Side-chain edits to a minibinder against a cyanobacterial phosphatase

The target is a phosphatase from Cyanophyceae, or possibly one domain of it, with the sequence: MTQIKDFLQISDSISTAGQPTTREFLAIKDSGHQTVINLALIDSPGALTDESQIVQALGLDYVHIPVQWEAPRPQDALRFFEVMNQHQDETIFIHCAANKRVAAFVFLYRVLCLGDDRALALAALHQIWEPNPVWQRFINAMLQEFYPRKAPSF

The starting binder has 93 residues: SEEEREEAKEKLKELLKQLEELEKQLPDFDPNDPEDRKRWKKILAKLNFQIIKENEEVKPENEEEREYFRKMFEKLYNLIGEIQKKVDELIRQ

Folding the sequences together gives this model.
Amino acid sequence: MTQIKDFLQISDSISTAGQPTTREFLAIKDSGHQTVINLALIDSPGALTDESQIVQALGLDYVHIPVQWEAPRPQDALRFFEVMNQHQDETIFIHCAANKRVAAFVFLYRVLCLGDDRALALAALHQIWEPNPVWQRFINAMLQEFYPRKAPSF
Amino acid sequence: SEEEREEAKEKLKELLKQLEELEKQLPDFDPNDPEDRKRWKKILAKLNFQIIKENEEVKPENEEEREYFRKMFEKLYNLIGEIQKKVDELIRQ
């Protein structure tokens, strides 16, 4: 598992990485993961065109939330939070091309939904990357909109 | 639509009721049981998401509606924040 590109384990039940190979999905299954979430575009570097089929043939649930590298959307993050909450009783593996999109989305989930310590969640994000201006603006906008909120600004 | 806004009001009232019921269960929380800590974290994650989802979806059309929803979301965020704070304090002791 730790040999998968850009691997980072967040908790006992949440593991993150860059793009796994076909063979590496066997290791993901054998490690006890039950759901795979892919945030990469279908044409991202290293993407497997039959990834859904590979993962499902192993008996794992597969969720694909394609996130535009240059234009992440709040709707993508909300869908991700929904899927994470639906699978809270499982061991979940989340990947994109290089773990950068995943690291940002997991940071937001930890802070906004799980109530994890913000400094610790930020440290985990920074193990993968310092977000570029597009992604930093996206993260900041999500935090301003949903955390901390005393009254919406409608 | 007006129907969608009335539906949102009912969803927020139900969320507030769920948070009030959860607050009443707080004395039963066992901070020394890892499984109870996981259960409470999962419940709070679902409720946080539901509040965020409603906040994103609601579209008030006039000042009266904006004030109603502003006050309701303030109540929701304050209550879930208080519950989270109490859970965190109990775990730390």
């Amino acid at each position: 598992m730790t040999q998968i590109k850009d691997f980072l384990q967040i908790s006992d039940s949440i593991s993150t990485a860059g793009q796994p190979t076909t063979r590496e999905f066997l290791a993901i299954k054998d490690s006890g993961h039950q759901t795979v979430i892919n945030l990469a575009l279908i044409d991202s570097p290293g993407a497997l065109t039959d990834e859904s089929q590979i993962v499902q043939a192993l008996g794992l649930d597969y969720v694909h939330i394609p996130v535009q590298w240059e234009a992440p959307r709040p709707q993508d993050a909300l869908r991700f939070f929904e899927v994470m909450n639906q699978h809270q009783d499982e061991t979940i593996f989340i990947h994109c091309a290089a773990n950068k999109r995943v690291a940002a989305f997991v940071f937001l989930y930890r802070v906004l939904c799980l109530g994890d310590d913000r400094a610790l969640a930020l440290a985990a994000l920074h193990q993968i990357w310092e977000p570029n201006p597009v992604w930093q603006r996206f993260i900041n906008a999500m935090l301003q909109e949903f955390y901390p909120r005393k009254a919406p600004s409608f | 639509s007006e129907e969608e806004r009335e539906e949102a009001k009912e969803k927020l009232k139900e969320l507030l009721k769920q948070l009030e019921e959860l607050e009443k269960q707080l004395p039963d929380f066992d901070p020394n049981d890892p499984e109870d800590r996981k259960r409470w974290k999962k419940i709070l994650a679902k409720l946080n998401f539901q509040i965020i989802k409603e906040n994103e979806e609601v579209k008030p059309e006039n000042e009266e509606e904006r004030e109603y929803f502003r006050k309701m979301f303030e109540k929701l965020y304050n209550l879930i924040g208080e519950i989270q704070k109490k859970v965190d304090e109990l775990i730390r002791q």

All structures and binding outcomes described here come from computation, and none has been measured.

The first variant changes binder Phe49 to His and Pro60 to Tyr, and is predicted to bind far more weakly than the starting design. Originally, Phe49 on helix 2 rests against target Leu78, Phe81 and Glu82, while the loop residue Pro60 meets target Phe154. The variant cannot be placed reliably on the target. A smaller, more polar ring may suit the leucine and phenylalanine poorly, but either edit could be responsible. The starting design remains the incumbent, the best design so far and the basis for the next variant.

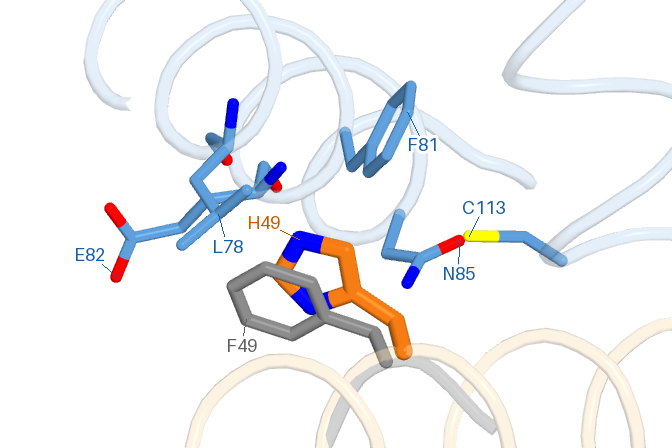
Phe49 to His is overlaid on the earlier pose near target Leu78, Phe81 and Glu82, with the old side chain gray, the new one orange and target residues blue. Only one of the repeated predictions is pictured each time, with dashes for its possible hydrogen bonds; the discussion ignores those that don't recur across predictions.

Changing binder Leu44 to Glu and Phe49 to Gln is expected to reduce affinity greatly. Leu44 only grazes target Cys113, whereas Phe49 covers a largely hydrophobic patch. No dependable pose emerges, and although losing the phenyl ring is a plausible cause, the new charge at position 44 may also contribute.

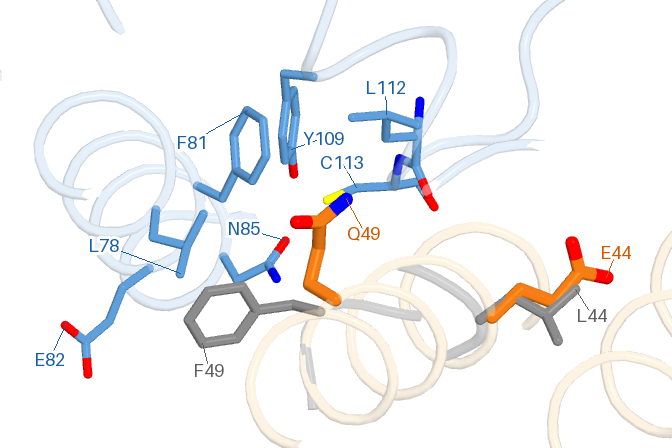
Phe49 to Gln and Leu44 to Glu are overlaid on the earlier pose near target Leu78, Phe81 and Cys113.

With binder Asn55 changed to His, the design is predicted to bind more tightly and becomes the incumbent. On helix 2, Asn55 lies against target Phe146 and Pro152, while histidine lies against Glu145 and Phe146. Its ring may offer a broader surface to the phenylalanine while staying polar enough for the glutamate. Binder Glu56 also ceases to sit near the like charge of target Glu145, which may help, although binder Val58 and Arg66 lose touch with target Phe154.

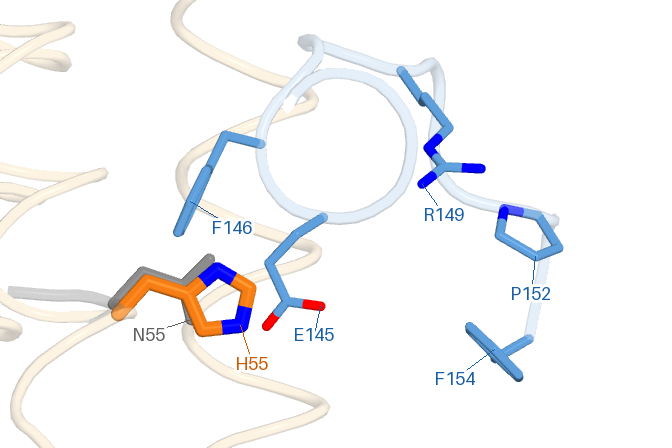
Asn55 to His is shown with target Glu145, Phe146 and Pro152.

The edit of binder Asn48 to Leu is expected to reduce affinity sharply. From helix 2, Asn48 touches target Leu112 and Cys113 and hydrogen-bonds to the Cys113 backbone. Leucine is similar in size, but its side chain cannot form that bond, and the variant's placement is uncertain. This suggests that the polar interaction helps to locate the helix.

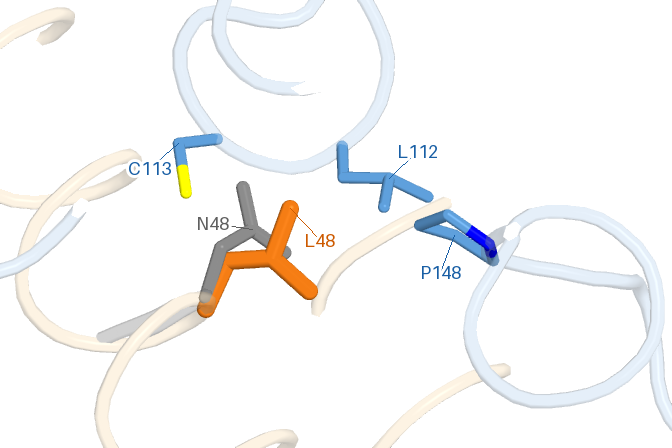
Asn48 to Leu is overlaid on the earlier pose beside target Leu112, Cys113 and Pro148.

A variant changing binder Lys53 to Val and Asn78 to Tyr is predicted to bind much more weakly. Valine gives up the lysine's marginal contact with target Leu78. On helix 3, Asn78 only brushes target Arg149 and Ala151, whereas tyrosine settles against Lys150, Ala151 and Pro152. The added packing does not explain the result, though valine's modest tendency to form helices could play a part.

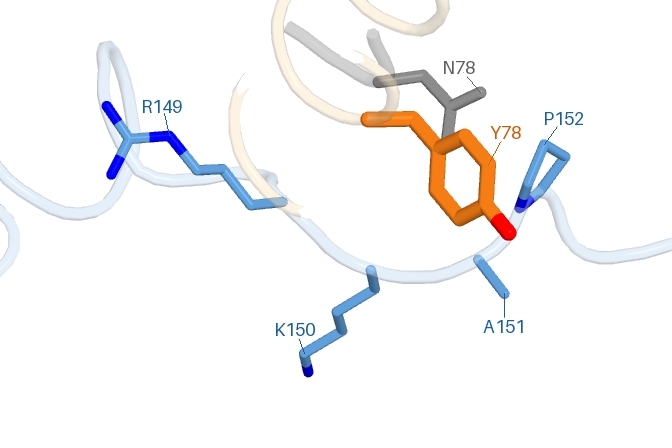
Asn78 to Tyr is shown with target Lys150, Ala151 and Pro152.

Changing binder Lys53 to Trp alone gives weaker predicted binding. Tryptophan makes fuller contact with target Leu78, but binder Phe49 loses its own contact with that leucine. The large indole may therefore compete with a useful neighbor for the same surface.

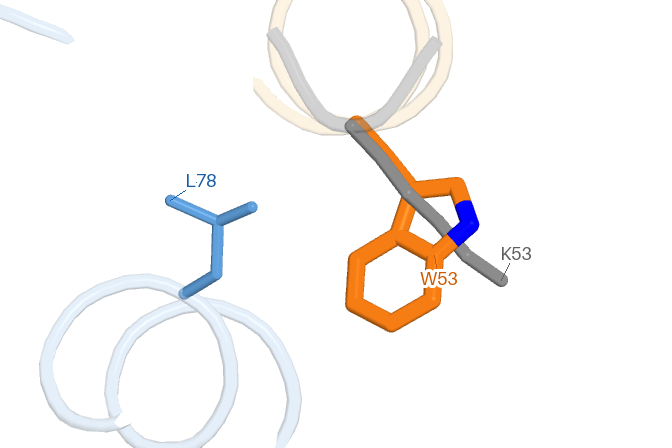
Lys53 to Trp is shown beside target Leu78.

The edit of binder Leu44 to Ile leaves predicted affinity essentially unchanged and is not kept. Both isomers merely skim target Cys113, so rearranging the branch at this peripheral helix 2 position appears to matter little.

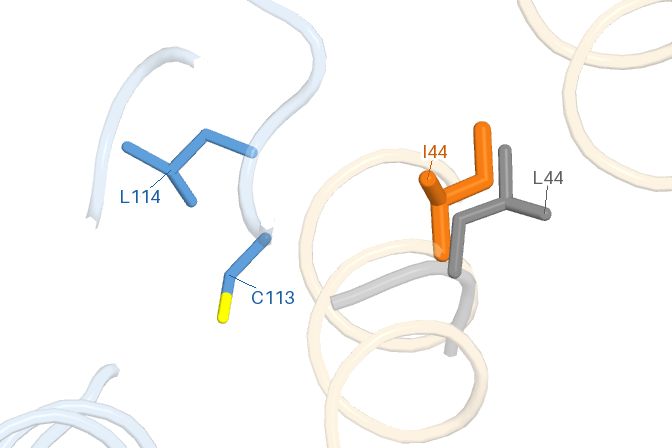
Leu44 to Ile is shown with target Cys113 and Leu114.

Combining binder Ile52 to Val with Glu56 to Leu is expected to leave affinity about the same. Both lie on helix 2. The shorter valine retains target Phe146 but no longer reaches Leu78 or Leu112, while Leu56 keeps target Leu78 and Phe146 and adds Pro74. Elsewhere, binder His55 gains a hydrogen bond to the backbone of target Glu145, and binder Lys41 loses its salt bridge to target Asp116. Gains and losses may cancel, and the incumbent stands.

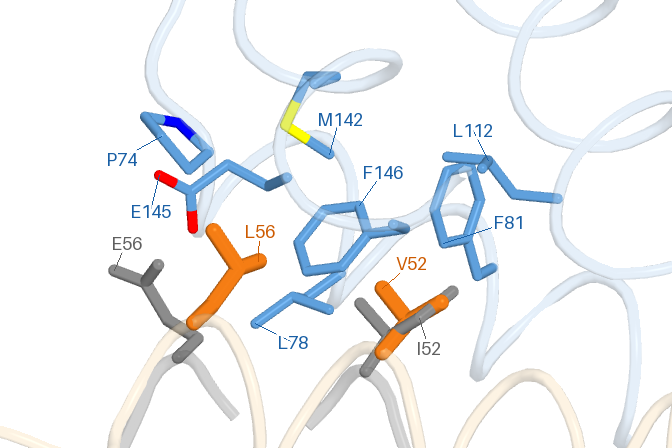
Glu56 to Leu and Ile52 to Val are shown with target Pro74, Leu78, Leu112 and Phe146.

Changing binder Lys53 to Ala and Gly81 to Leu produces a large drop in predicted affinity. In the incumbent, Lys53 scarcely reaches target Leu78, and Gly81 on helix 3 just meets target Pro148. Leucine might crowd a space that glycine leaves open, but without a trustworthy pose or separate edits the cause is unresolved.

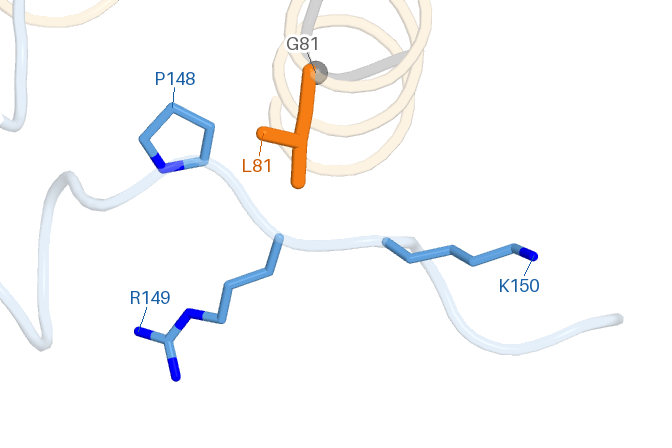
Gly81 to Leu is overlaid on the earlier pose near target Pro148, Arg149 and Lys150.

Binder Lys41 to Arg together with Glu56 to Leu is expected to enhance affinity, and both edits join His55 in the incumbent. On helix 2, arginine preserves the lysine's packing against target Leu114 and its salt bridge to Asp116. Leu56 meets the same target Leu78 and Phe146 as the glutamate, plausibly avoiding the cost of holding a charge against nonpolar groups. Binder Val58 and Arg66 also regain target Phe154. Neither edit is tested alone, so the credit belongs to the pair.

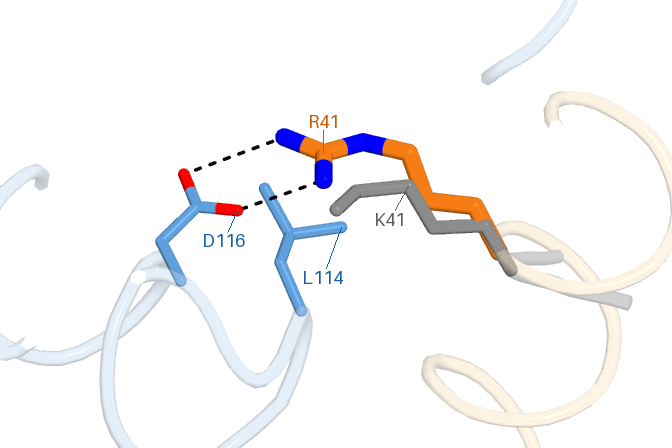
Lys41 to Arg is shown with target Leu114 and Asp116.

With binder Leu56 changed to Tyr, the design is predicted to bind about as tightly as the incumbent. Tyrosine keeps target Leu78 and Phe146, reaches Pro74 and hydrogen-bonds to Gln75. That bond may do little more than replace bonds to water, and leucine is retained.

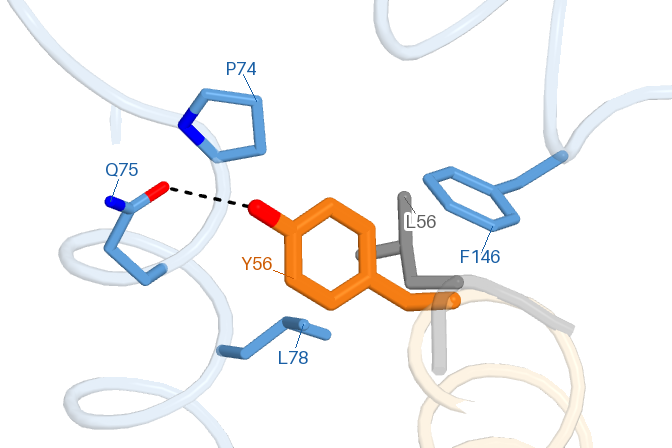
Leu56 to Tyr is shown with target Pro74, Gln75, Leu78 and Phe146.

Pairing binder Leu44 to Gln with Leu56 to Tyr makes no appreciable difference to expected affinity. Tyrosine again bonds to target Gln75, and glutamine touches target Cys113 as lightly as leucine does. Position 44 thus seems to accept a neutral polar side chain, but neither edit is carried forward.

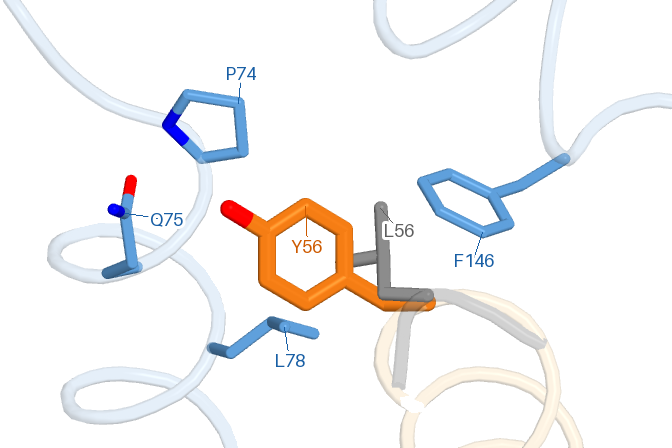
Leu56 to Tyr in this variant is shown among target Pro74, Gln75, Leu78 and Phe146.

Changing binder Tyr68 to Trp leaves predicted binding much as it is. Neither ring at this helix 3 position makes a lasting contact with the target, which is consistent with the outcome, and tyrosine stays.

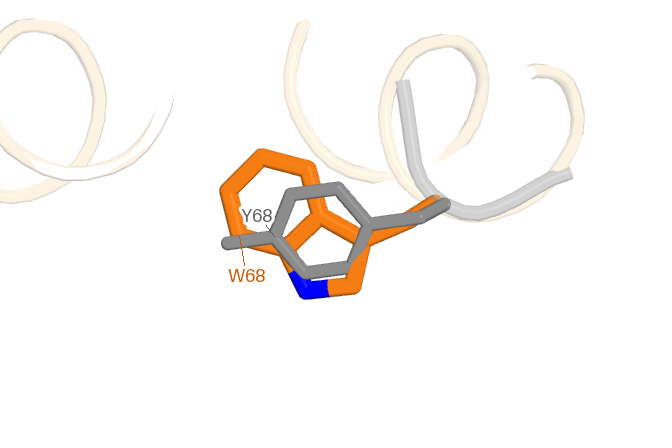
Tyr68 to Trp is shown with no target residue close enough to draw.

A variant with binder Ala45 to Asp and Arg66 to Ile is predicted to bind far more weakly. Ala45 on helix 2 sits against target Cys113 and makes a backbone hydrogen bond to target Asn85, while Arg66 on helix 3 leans on target Phe154. The variant yields no reliable bound arrangement. A larger, charged group may fit poorly where alanine approaches the target so closely, although the edits are not separated.

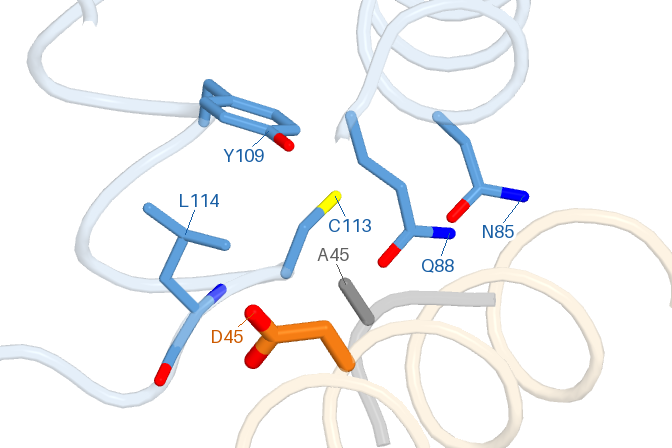
Ala45 to Asp is overlaid on the earlier pose near target Asn85, Gln88 and Cys113.

The edit of binder His55 to Val is expected to reduce affinity. In the present incumbent, histidine contacts target Glu145, Phe146 and Pro152 and hydrogen-bonds to Glu145. Valine keeps those neighbors but loses the bond, suggesting that a polar ring serves this site better than a small hydrocarbon.

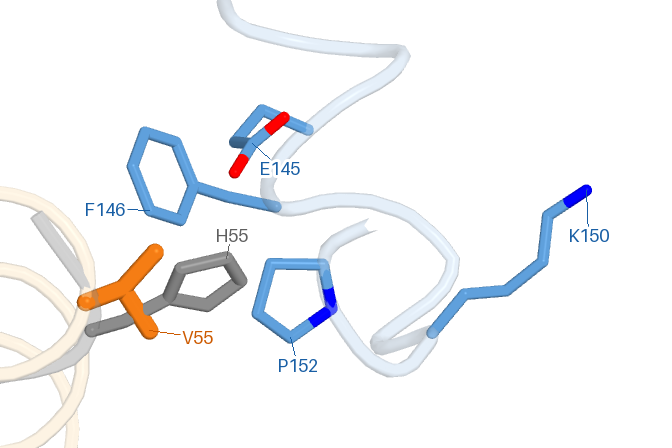
His55 to Val is shown with target Glu145, Phe146 and Pro152.

When binder Asn48 changes to Phe and Arg66 to Leu, the design is predicted to bind more weakly. Leu66 still meets target Phe154. Phe48 spreads over target Leu112, Cys113 and Pro148 but forfeits the hydrogen bond to the Cys113 backbone, and binder Tyr77 parts from target Arg149 and Lys150. Wider hydrophobic contact apparently does not make up for these losses.

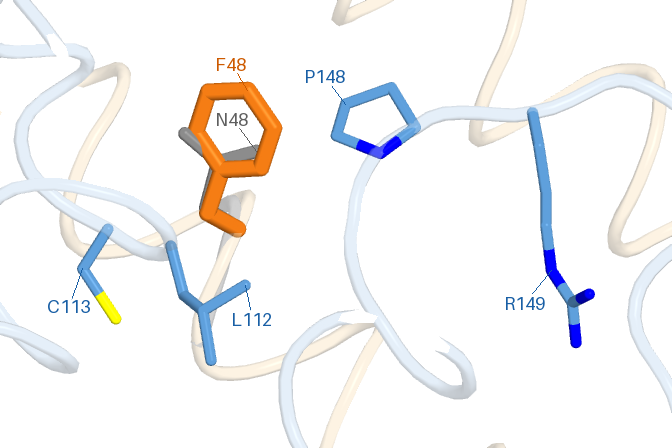
Asn48 to Phe is shown with target Leu112, Cys113 and Pro148.

Binder Asn48 to Val with Tyr77 to Thr is expected to reduce affinity. Valine touches target Leu112 and Cys113 without the backbone bond. On helix 3, the shorter threonine meets target Pro148 in place of Arg149 and Lys150. The binder also shifts, gaining a salt bridge from its Arg92 to target Asp117 while its His55 leaves target Pro152 and its Val58 leaves target Phe154. Either edit could underlie the movement.

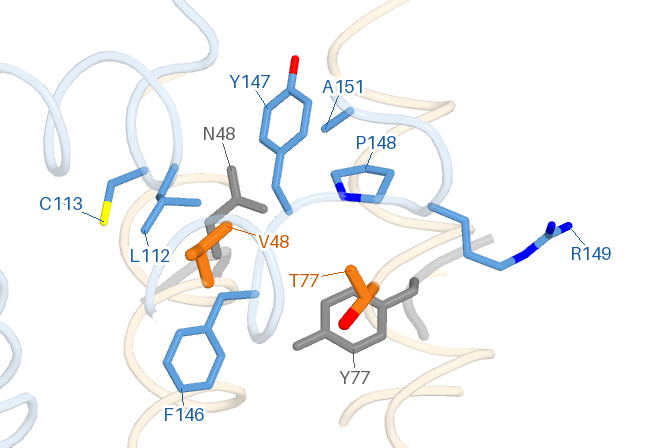
Tyr77 to Thr and Asn48 to Val are shown with target Leu112, Cys113, Pro148 and Arg149.

Changing binder Gln50 to Glu and Arg66 to Ile is expected to enhance affinity, and both edits are kept. Position 50 on helix 2 has no persistent target contact before or after. Ile66 keeps the contact with target Phe154, and binder Arg70 now joins it. A compact hydrophobic side chain may suit that ring, but an indirect effect of Glu50 cannot be excluded. Since Ile66 is tolerated here, Asp45 becomes the likelier cause of the earlier loss in which both appear.

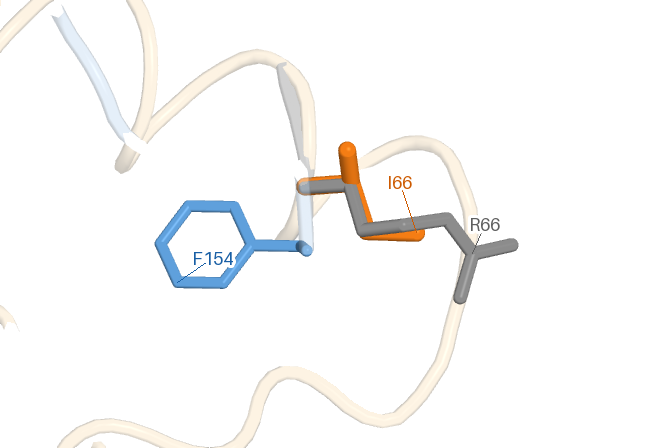
Arg66 to Ile is shown beside target Phe154.

This incumbent is the best design overall and is predicted to bind far more tightly than the start. It carries Lys41 to Arg, Gln50 to Glu, Asn55 to His, Glu56 to Leu and Arg66 to Ile, giving the sequence: SEEEREEAKEKLKELLKQLEELEKQLPDFDPNDPEDRKRWRKILAKLNFEIIKEHLEVKPENEEEIEYFRKMFEKLYNLIGEIQKKVDELIRQ

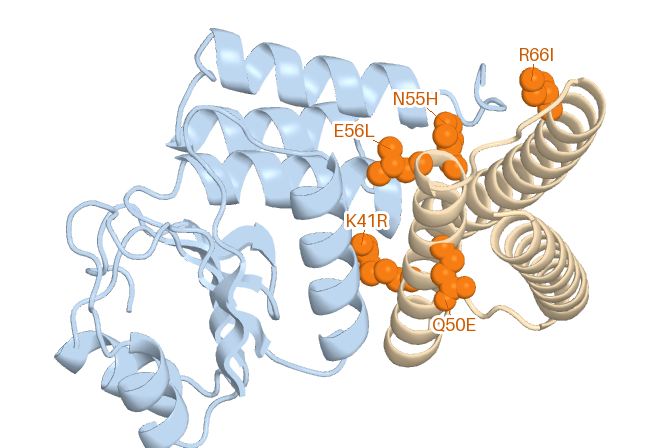
The final complex is shown with the target pale blue, the binder pale orange and the side chains that differ from the start as orange spheres.

The predictions favor a binder whose helix 2 combines a hydrophobic center with well-placed polar groups. Binder Phe49, Ile52 and Leu56 cover the surface formed by target Leu78, Phe81, Leu112 and Phe146, with tyrosine about equally acceptable at position 56. Around them, the favored binder residues are an asparagine at 48 to bond with the target Cys113 backbone, a histidine at 55 beside target Glu145 and Phe146, and a small residue at 45. Positive side chains at binder positions 41 and 42 pair with target Asp116 and Asp89. Beyond this helix, binder Val58, Pro60, Ile66, Phe69, Arg70 and Phe73 give target Phe154 mostly nonpolar surroundings, and binder Tyr77 lies along target Arg149 and Lys150.

The same predictions argue against replacing binder Asn48 or His55 with purely hydrophobic residues, or placing tryptophan at 53. With less certainty, because the edits come in pairs, they also disfavor polar residues at 49, a negative charge at 45, and added bulk at 78 or 81. Extra contact alone is a poor guide on this target, where the favored designs preserve the existing hydrogen bonds and match nonpolar side chains to nonpolar surfaces.